Scientist: How does a nanobody grip a site where tryptophan and tyrosine rings lie among polar loops? It has to cover those rings while satisfying the hydrogen-bonding groups around them. The target is choline binding protein F from Streptococcus.

Target sequence: MKTGWQYLGNKWYYLRSSGAMATGWYQDGSTWYYLNTSNGAMTTGWFQVNGKWYYAYSSGALAVNTTVDGYYVNYNGEWVR

Starting nanobody: QVQLVETGGGLVQTGGSLRLSCKASGRTSDIAELGWFRQAPGKERDFVAKIRVNNDSTTYADSVKGRFTISRDNASNMVYLLMNNLKPEDTAVYYCAARAFVPRSGNSYTLKEYWGQGTQVTVSS

Here is the predicted structure of the unmutated complex.
């Protein structure tokens, strides 16, 4: 049974200890990731969840408390200014 | 995917006022920022003013602070530039601009810039 981060078809996925594919928000240590709710693929770039905009680096790591493309994302990763 | 159409340009005397309007259409729900730029003959396009859609915060070029006001009406997808105390050096083609989130792949987006065709403002002495 495979668990943890998996690279398949040029996309990253995360399998929980049960073997179930994670979707939505996932925290690995102090770093947040967003796994596409439709297919589990790790999100990179700008993305929207529940009306809020977020940014993930090419590693999948959520940008927090920083400026991306001139837009500030807060400690929750939300674009606020 | 975003179209911008400016109106309100024209000829005005020094000290006069004009209000430019820009109608945004198309995929307007993903616009992050709207703004105005201007370009005089033989010069590069210069920033004038911008407004962030998420919180309506504004930024102005130093040369127009206190004289120009940017505002928007979300319901009509309009952005405005009220220009007061106009000077001959404000003579330029004024462009409406937008930065919008555009789908790239899967659930990922990128930022893309869109420009209107411009409207001429001429300030005579």
């Amino acid at each position: 049974m495979k668990t943890g981060w998996q690279y398949l078809g040029n996309k990253w996925y995360y399998l929980r200890s049960s073997g179930a594919m994670a979707t939505g928000w996932y925290q690995d240590g102090s770093t947040w990731y967003y796994l596409n709710t439709s297919n589990g693929a790790m999100t990179t770039g700008w993305f929207q969840v529940n009306g809020k905009w977020y940014y993930a680096y090419s590693s999948g790591a959520l940008a927090v408390n920083t400026t991306v493309d001139g837009y500030y994302v807060n400690y929750n990763g939300e674009w606020v200014r | 995917q975003v179209q911008l159409v400016e109106t309100g340009g024209g000829l005005v005397q020094t000290g006069g006022s004009l209000r430019l309007s820009c109608k945004a259409s198309g995929r307007t729900s993903d616009i992050a920022e709207l703004g105005w730029f201007r370009q005089a003959p033989g010069k590069e396009r210069d920033f004038v003013a911008k407004i962030r859609v998420n919180n309506d915060s504004t930024t102005y070029a130093d040369s127009v602070k206190g004289r120009f006001t940017i505002s928007r009406d979300n319901a009509s997808n309009m952005v405005y530039l009220l220009m007061n105390n106009l000077k001959p050096e404000d003579t330029a083609v004024y462009y409406c601009a937008a930065r919008a989130f555009v789908p790239r792949s899967g659930n990922s987006y990128t930022l893309k810039e869109y420009w209107g065709q411009g409207t001429q403002v001429t300030v005579s002495s």

Colleague: All the structures and binding effects here are computed, and would need experiments to confirm them. Numbering runs sequentially along each chain, with no antibody scheme. At the start, the binder's CDR1 and CDR2 loops meet the target around Trp53, Tyr71 and Trp79, while CDR3 stretches from target Asn36 across Trp46 to Tyr71. Each step is compared with the reference, the best design so far.

Scientist: The first step makes Glu33Thr, Asn54Asp, Arg99Lys and Lys112Tyr in the binder. What happens?

Colleague: The modelled interaction gets much weaker. In the reference, binder Glu33 and Arg99 flank target Tyr71, Arg99 hydrogen-bonds to the target's Asp69 backbone, and Asn54 rests on target Trp79. Binder Lys112 has no lasting contact. The variant cannot be placed reliably, so no single substitution can be blamed.

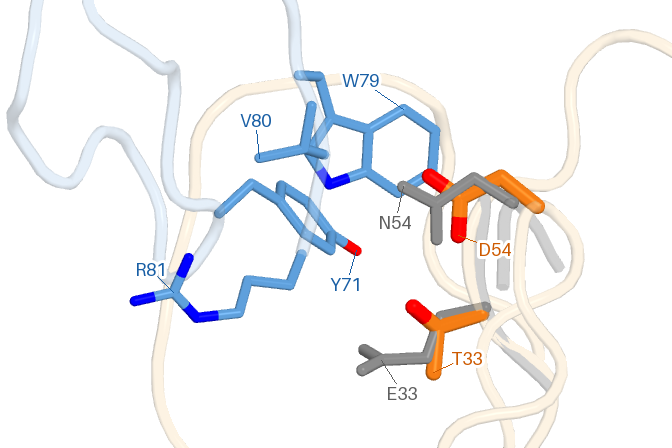
Binder Asn54Asp and Glu33Thr are overlaid on the earlier pose near target Tyr71, Trp79 and Val80, with old side chains gray, new ones orange and target residues blue. In every panel, a dashed line is a polar contact in that particular model; the text follows the consensus of the predictions, so the two can differ.

Scientist: What about Asn55Gly with Ser105Glu?

Colleague: The pair is expected to enhance affinity and becomes the reference. In CDR3, binder Ser105 has no steady partner, whereas Glu105 forms a salt bridge with target Lys11. In CDR2, binder positions 54 and 55 give up their hydrogen bonds to the target's Val80 backbone, and Arg52 gains contact with target Arg81. The charge pairing is a plausible benefit, but this step cannot divide the credit.

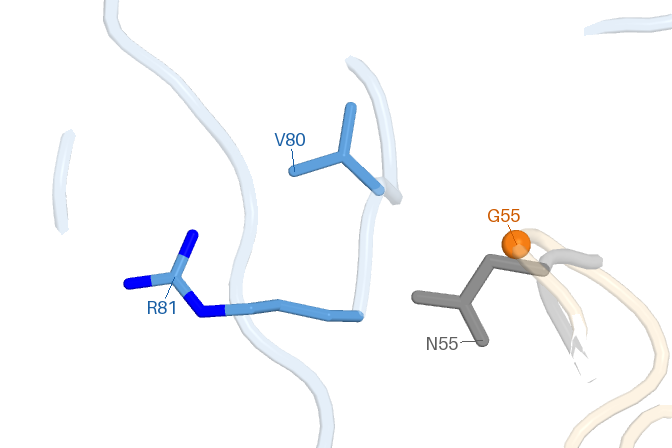
Binder Asn55Gly is shown beside target Val80 and Arg81.

Scientist: And Arg99Trp with Tyr109Ile?

Colleague: That design is far less likely to bind, by the model. Its placement is uncertain, but tryptophan cannot copy the flexible reach of binder Arg99 toward the target's Asp69 backbone. Isoleucine also lacks the ring that binder Tyr109 sets against target Trp46 and Trp53. Either loss could matter.

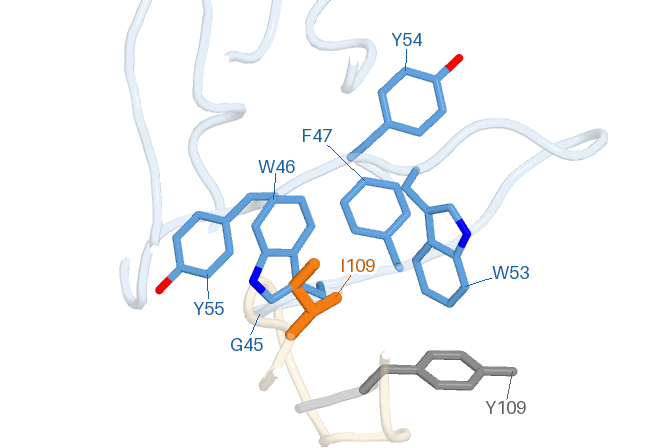
Binder Tyr109Ile is overlaid on the earlier pose near target Trp46, Phe47 and Trp53.

Scientist: How do Phe101Ile and Tyr109Leu fare?

Colleague: They are predicted to destabilize the complex severely. Binder Phe101 nestles among target Trp46, Trp53 and Trp79, sharing the first two with binder Tyr109. No dependable pose emerges. Both replacements are hydrophobic, which suggests that flat aromatic shape matters in at least one place.

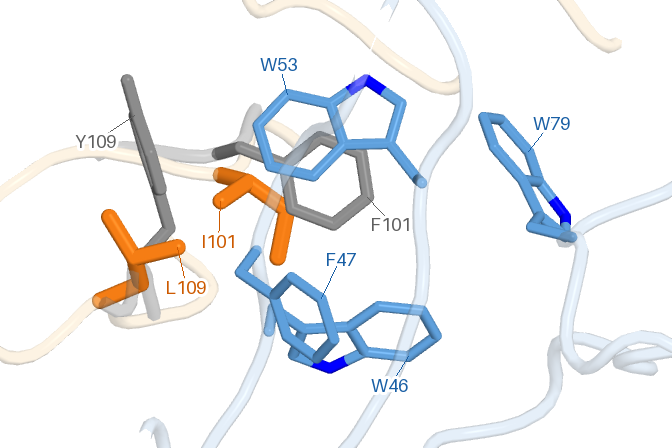
Binder Tyr109Leu and Phe101Ile are overlaid on the earlier pose by target Trp46, Trp53 and Trp79.

Scientist: Suppose we take Asn54Ser and Asn107Tyr.

Colleague: Expected affinity falls sharply. Binder Asn54 lies against target Trp79 and hydrogen-bonds to its backbone, while Asn107 touches target Asn36 and hydrogen-bonds to Thr43. Serine may be too short or tyrosine too bulky, though the variant's pose is too uncertain to tell.

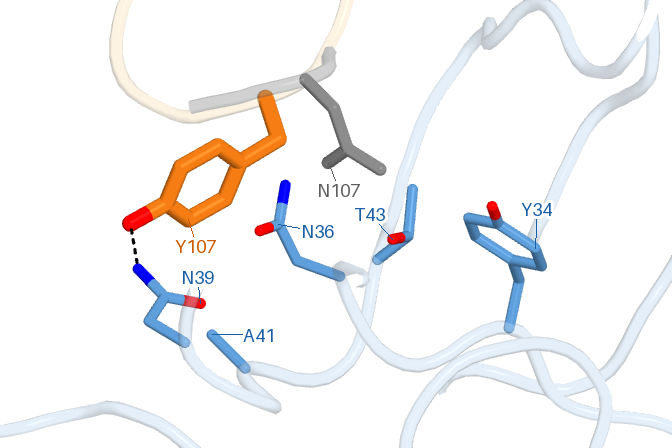
Binder Asn107Tyr is shown near target Tyr34, Asn36 and Thr43.

Scientist: What comes of Phe101Leu, Glu105Gln, Asn107Lys and Tyr109Phe?

Colleague: This CDR3 set is predicted to be very harmful. It removes the charge facing target Lys11, the amide bonded to target Thr43, the ring at binder position 101 and the hydroxyl at 109. Without a trustworthy structure, those effects stay entangled.

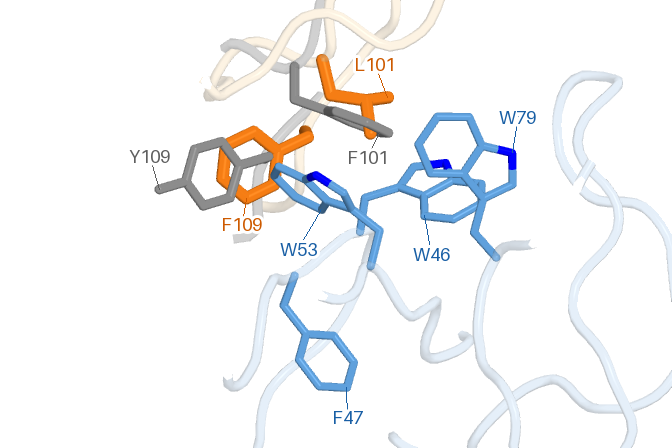
Binder Tyr109Phe and Phe101Leu are shown with target Trp46, Trp53 and Trp79.

Scientist: Where do Arg52Leu and Ser108Leu lead?

Colleague: To a much weaker modelled interaction. Binder Leu52 touches target Trp79 and Arg81, but loses arginine's contact with Tyr71 and its hydrogen bonds to the Gly70 and Arg81 backbones. Binder Leu108 leans on target Thr44, where serine makes a hydrogen bond to the backbone. The salt bridge to target Lys11 and binder Asn107's contact with target Asn36 also disappear, hinting that CDR3 is disturbed.

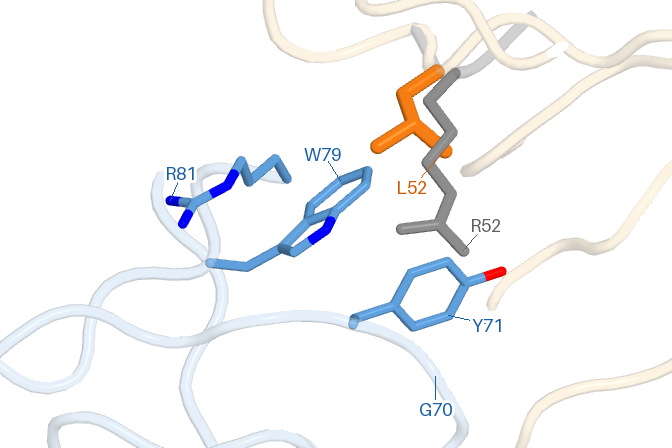
Binder Arg52Leu is shown among target Gly70, Tyr71, Trp79 and Arg81.

Scientist: How about Ala32Tyr with Phe101Lys?

Colleague: By the model, binding becomes far less likely. In the reference, both binder residues touch target Trp79. Tyrosine may crowd the space that alanine fills, and lysine puts a charge where a ring sits among tryptophans. Lysine can interact favorably with aromatic faces, but no convincing arrangement appears here.

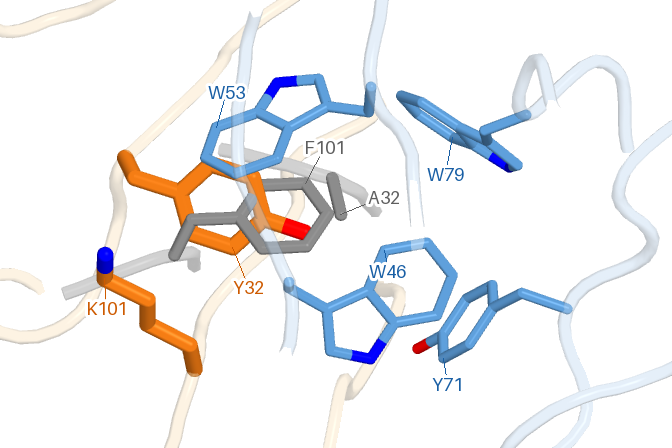
Binder Phe101Lys and Ala32Tyr are shown with target Trp46, Trp53, Tyr71 and Trp79.

Scientist: And Arg52Trp together with Ser108Asp?

Colleague: They are expected to reduce affinity greatly. The binding geometry is unresolved. A rigid indole may fit poorly at binder position 52, beside target Tyr71, and aspartate at 108 cannot donate a hydrogen bond to the target's Thr44 backbone as serine can.

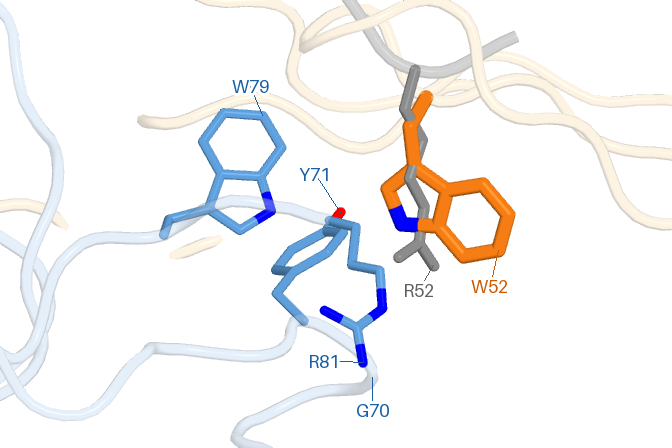
Binder Arg52Trp is shown near target Gly70, Tyr71, Trp79 and Arg81.

Scientist: What do Asp30Tyr and Asn107Tyr do?

Colleague: The predicted complex is strongly destabilized. Binder Tyr30 retains contact with target Trp53, and binder Leu111 gains contact with target Trp46. Binder Tyr107 still touches target Asn36 but loses Thr43, hydrogen bond included. That makes position 107 the likelier culprit, without isolating it.

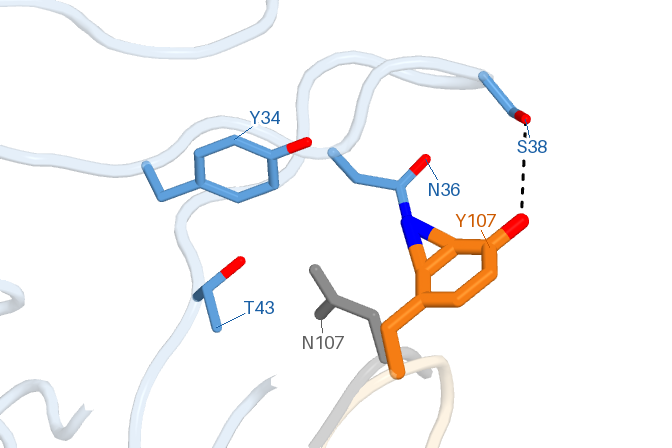
Binder Asn107Tyr is shown beside target Tyr34, Asn36, Ser38 and Thr43.

Scientist: What does Asn107Thr do alone?

Colleague: It is predicted to be harmful. Threonine only grazes target Asn36, Thr43, Trp46 and Phe47, and the hydrogen bond to Thr43 is gone. Binder Ala32 picks up target Tyr71, apparently without compensating. Being small and polar seems insufficient at 107, where asparagine's reach and amide geometry probably count.

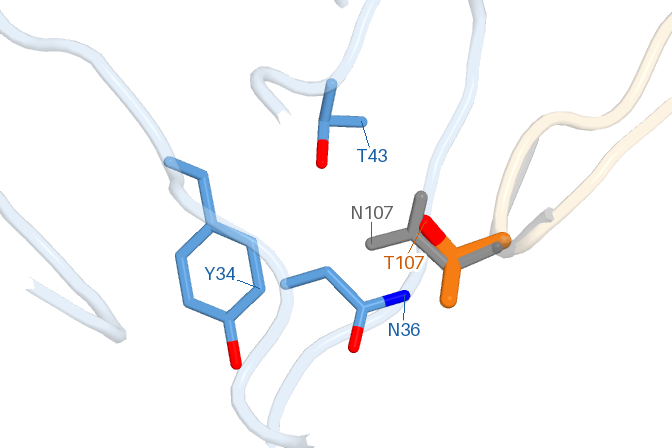
Binder Asn107Thr is shown with target Tyr34, Asn36 and Thr43.

Scientist: Take Arg52Lys, Glu105Ile, Gly106Lys and Asn107Val.

Colleague: The modelled interaction weakens drastically. The binder loses the groups that pair with target Lys11 and Thr43, a glycine that may help CDR3 turn near target Asn36, and the guanidinium bonded to the target's Gly70 and Arg81 backbones. The model settles on no clear pose, leaving the cause open.

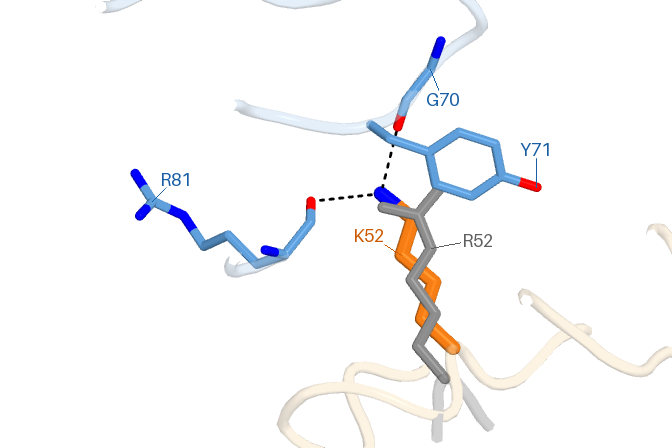
Binder Arg52Lys is shown near target Gly70, Tyr71 and Arg81.

Scientist: What about Arg52Leu, Phe101Val, Asn107Trp and Tyr109Phe?

Colleague: Together they are expected to cut affinity substantially. Valine offers the target's tryptophans less surface than phenylalanine, and an indole is much larger than the amide beside target Thr43. These are only possibilities, since the variant has no credible placement, and even the mild change at binder position 109 cannot be judged separately.

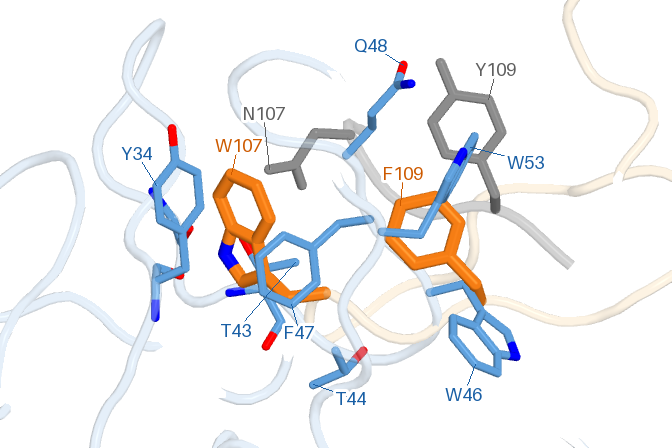
Binder Tyr109Phe and Asn107Trp are overlaid on the earlier pose near target Tyr34, Thr43, Trp46 and Trp53.

Scientist: And Arg52Ile by itself?

Colleague: It is predicted to stabilize the complex, and is carried into the reference. Binder Ile52 gives up arginine's backbone hydrogen bonds, but keeps contact with target Tyr71 and Arg81 and adds Trp79. Binder Ala32 also gains target Tyr71. A compact, branched side chain seems to fit between the rings. Leucine misses Tyr71 in the earlier pair, although its accompanying substitution clouds that comparison.

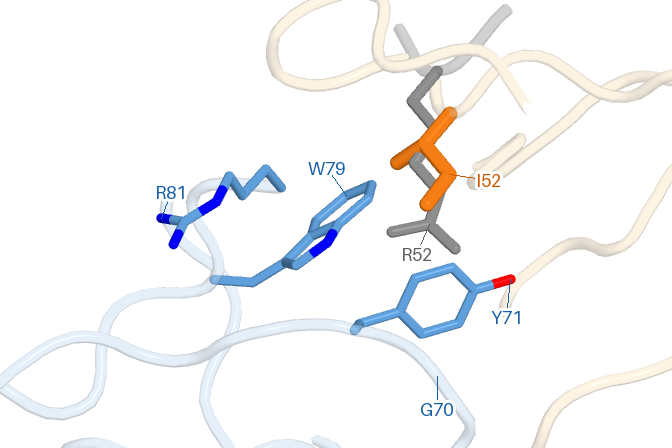
Binder Arg52Ile is shown among target Gly70, Tyr71, Trp79 and Arg81.

Scientist: What follows from Ile52Phe?

Colleague: The design is much less likely to bind, by the model. Binder Phe52 touches target Tyr71 and Arg81 but not Trp79, and binder Arg99 loses a hydrogen bond that it makes to target Tyr71 in the reference. The position appears to select for shape as well as hydrophobicity.

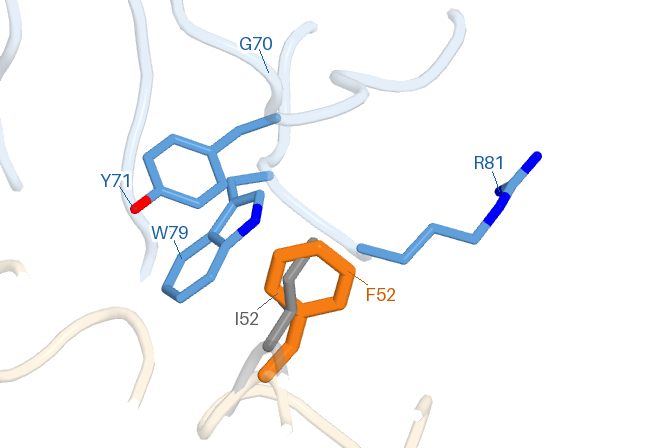
Binder Ile52Phe is shown with target Gly70, Tyr71, Trp79 and Arg81.

Scientist: How does the reversal Gly55Asn fare?

Colleague: It is expected to reduce affinity. Binder Asn55 merely brushes target Val80 and Arg81. Binder Asn54 regains its hydrogen bond to the target's Val80 backbone but stops nestling against that residue. Binder Ile52 loses target Arg81, and binder Arg99 loses its bond to target Tyr71. Glycine hardly touches the target, so it may help by letting CDR2 settle.

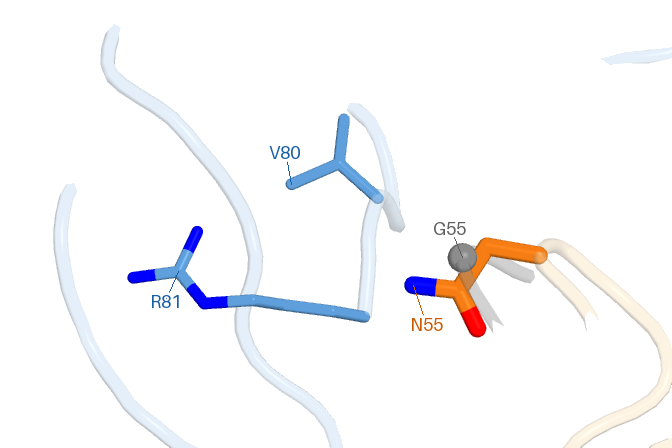
Binder Gly55Asn is shown beside target Val80 and Arg81.

Scientist: And Asp30Arg, Glu33Thr, Asn54Lys and Val102Thr?

Colleague: The set is predicted to be helpful and becomes the reference. Binder Thr33 keeps a hydrogen bond to target Tyr71, and Lys54 lies against target Trp79 and Val80 without asparagine's bond to the Trp79 backbone. Binder Arg30 and Thr102 have no persistent contacts. Elsewhere, binder Val53 reaches target Trp79 and binder Arg104 hydrogen-bonds to target Thr44, which may explain the gain, though no substitution is isolated.

Binder Ile52 again loses target Arg81, and Arg99 its bond to target Tyr71, so those losses alone probably do not explain the earlier setbacks. Glu33Thr also appears in the first step, a reminder that a poor combination does not condemn every member.

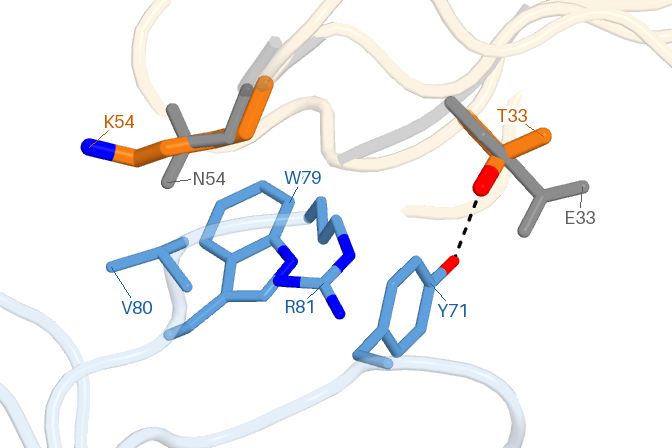
Binder Asn54Lys and Glu33Thr are shown near target Tyr71, Trp79, Val80 and Arg81.

Scientist: Which design comes out best overall?

Colleague: That one, carrying Asp30Arg, Glu33Thr, Arg52Ile, Asn54Lys, Asn55Gly, Val102Thr and Ser105Glu. By the model, it is far more likely to bind than the start, and its interface is confidently predicted.

Final nanobody: QVQLVETGGGLVQTGGSLRLSCKASGRTSRIATLGWFRQAPGKERDFVAKIIVKGDSTTYADSVKGRFTISRDNASNMVYLLMNNLKPEDTAVYYCAARAFTPREGNSYTLKEYWGQGTQVTVSS

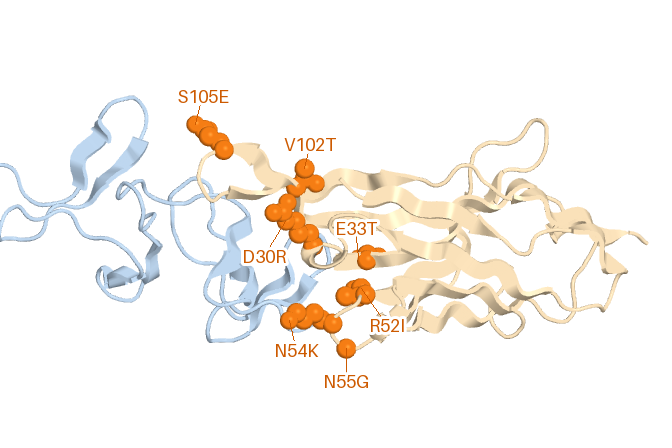
The whole final complex is shown with the target pale blue, the binder pale orange and side chains that differ from the start as orange spheres.

Scientist: So what does this target want from a binder?

Colleague: The predictions favor aromatic rings at binder positions 101 and 109 against the target's tryptophans, with the backbone of 109 hydrogen-bonded to that of target Trp46. Around target Tyr71 and Trp79, they favor compact residues such as binder Ala32, Thr33 and Ile52, supported by Val53, Lys54, Arg99 and Leu111, with a flexible glycine at 55. Along the polar edge, they favor binder Asn107 for target Thr43, Ser108 for the target's Thr44 backbone and Glu105 for target Lys11.

Single substitutions support Ile52, Gly55 and Asn107, while the other preferences rest on contacts and combined changes. The predictions argue against a bulky ring at 52, replacing the amide at 107, and stripping the rings from 101 and 109.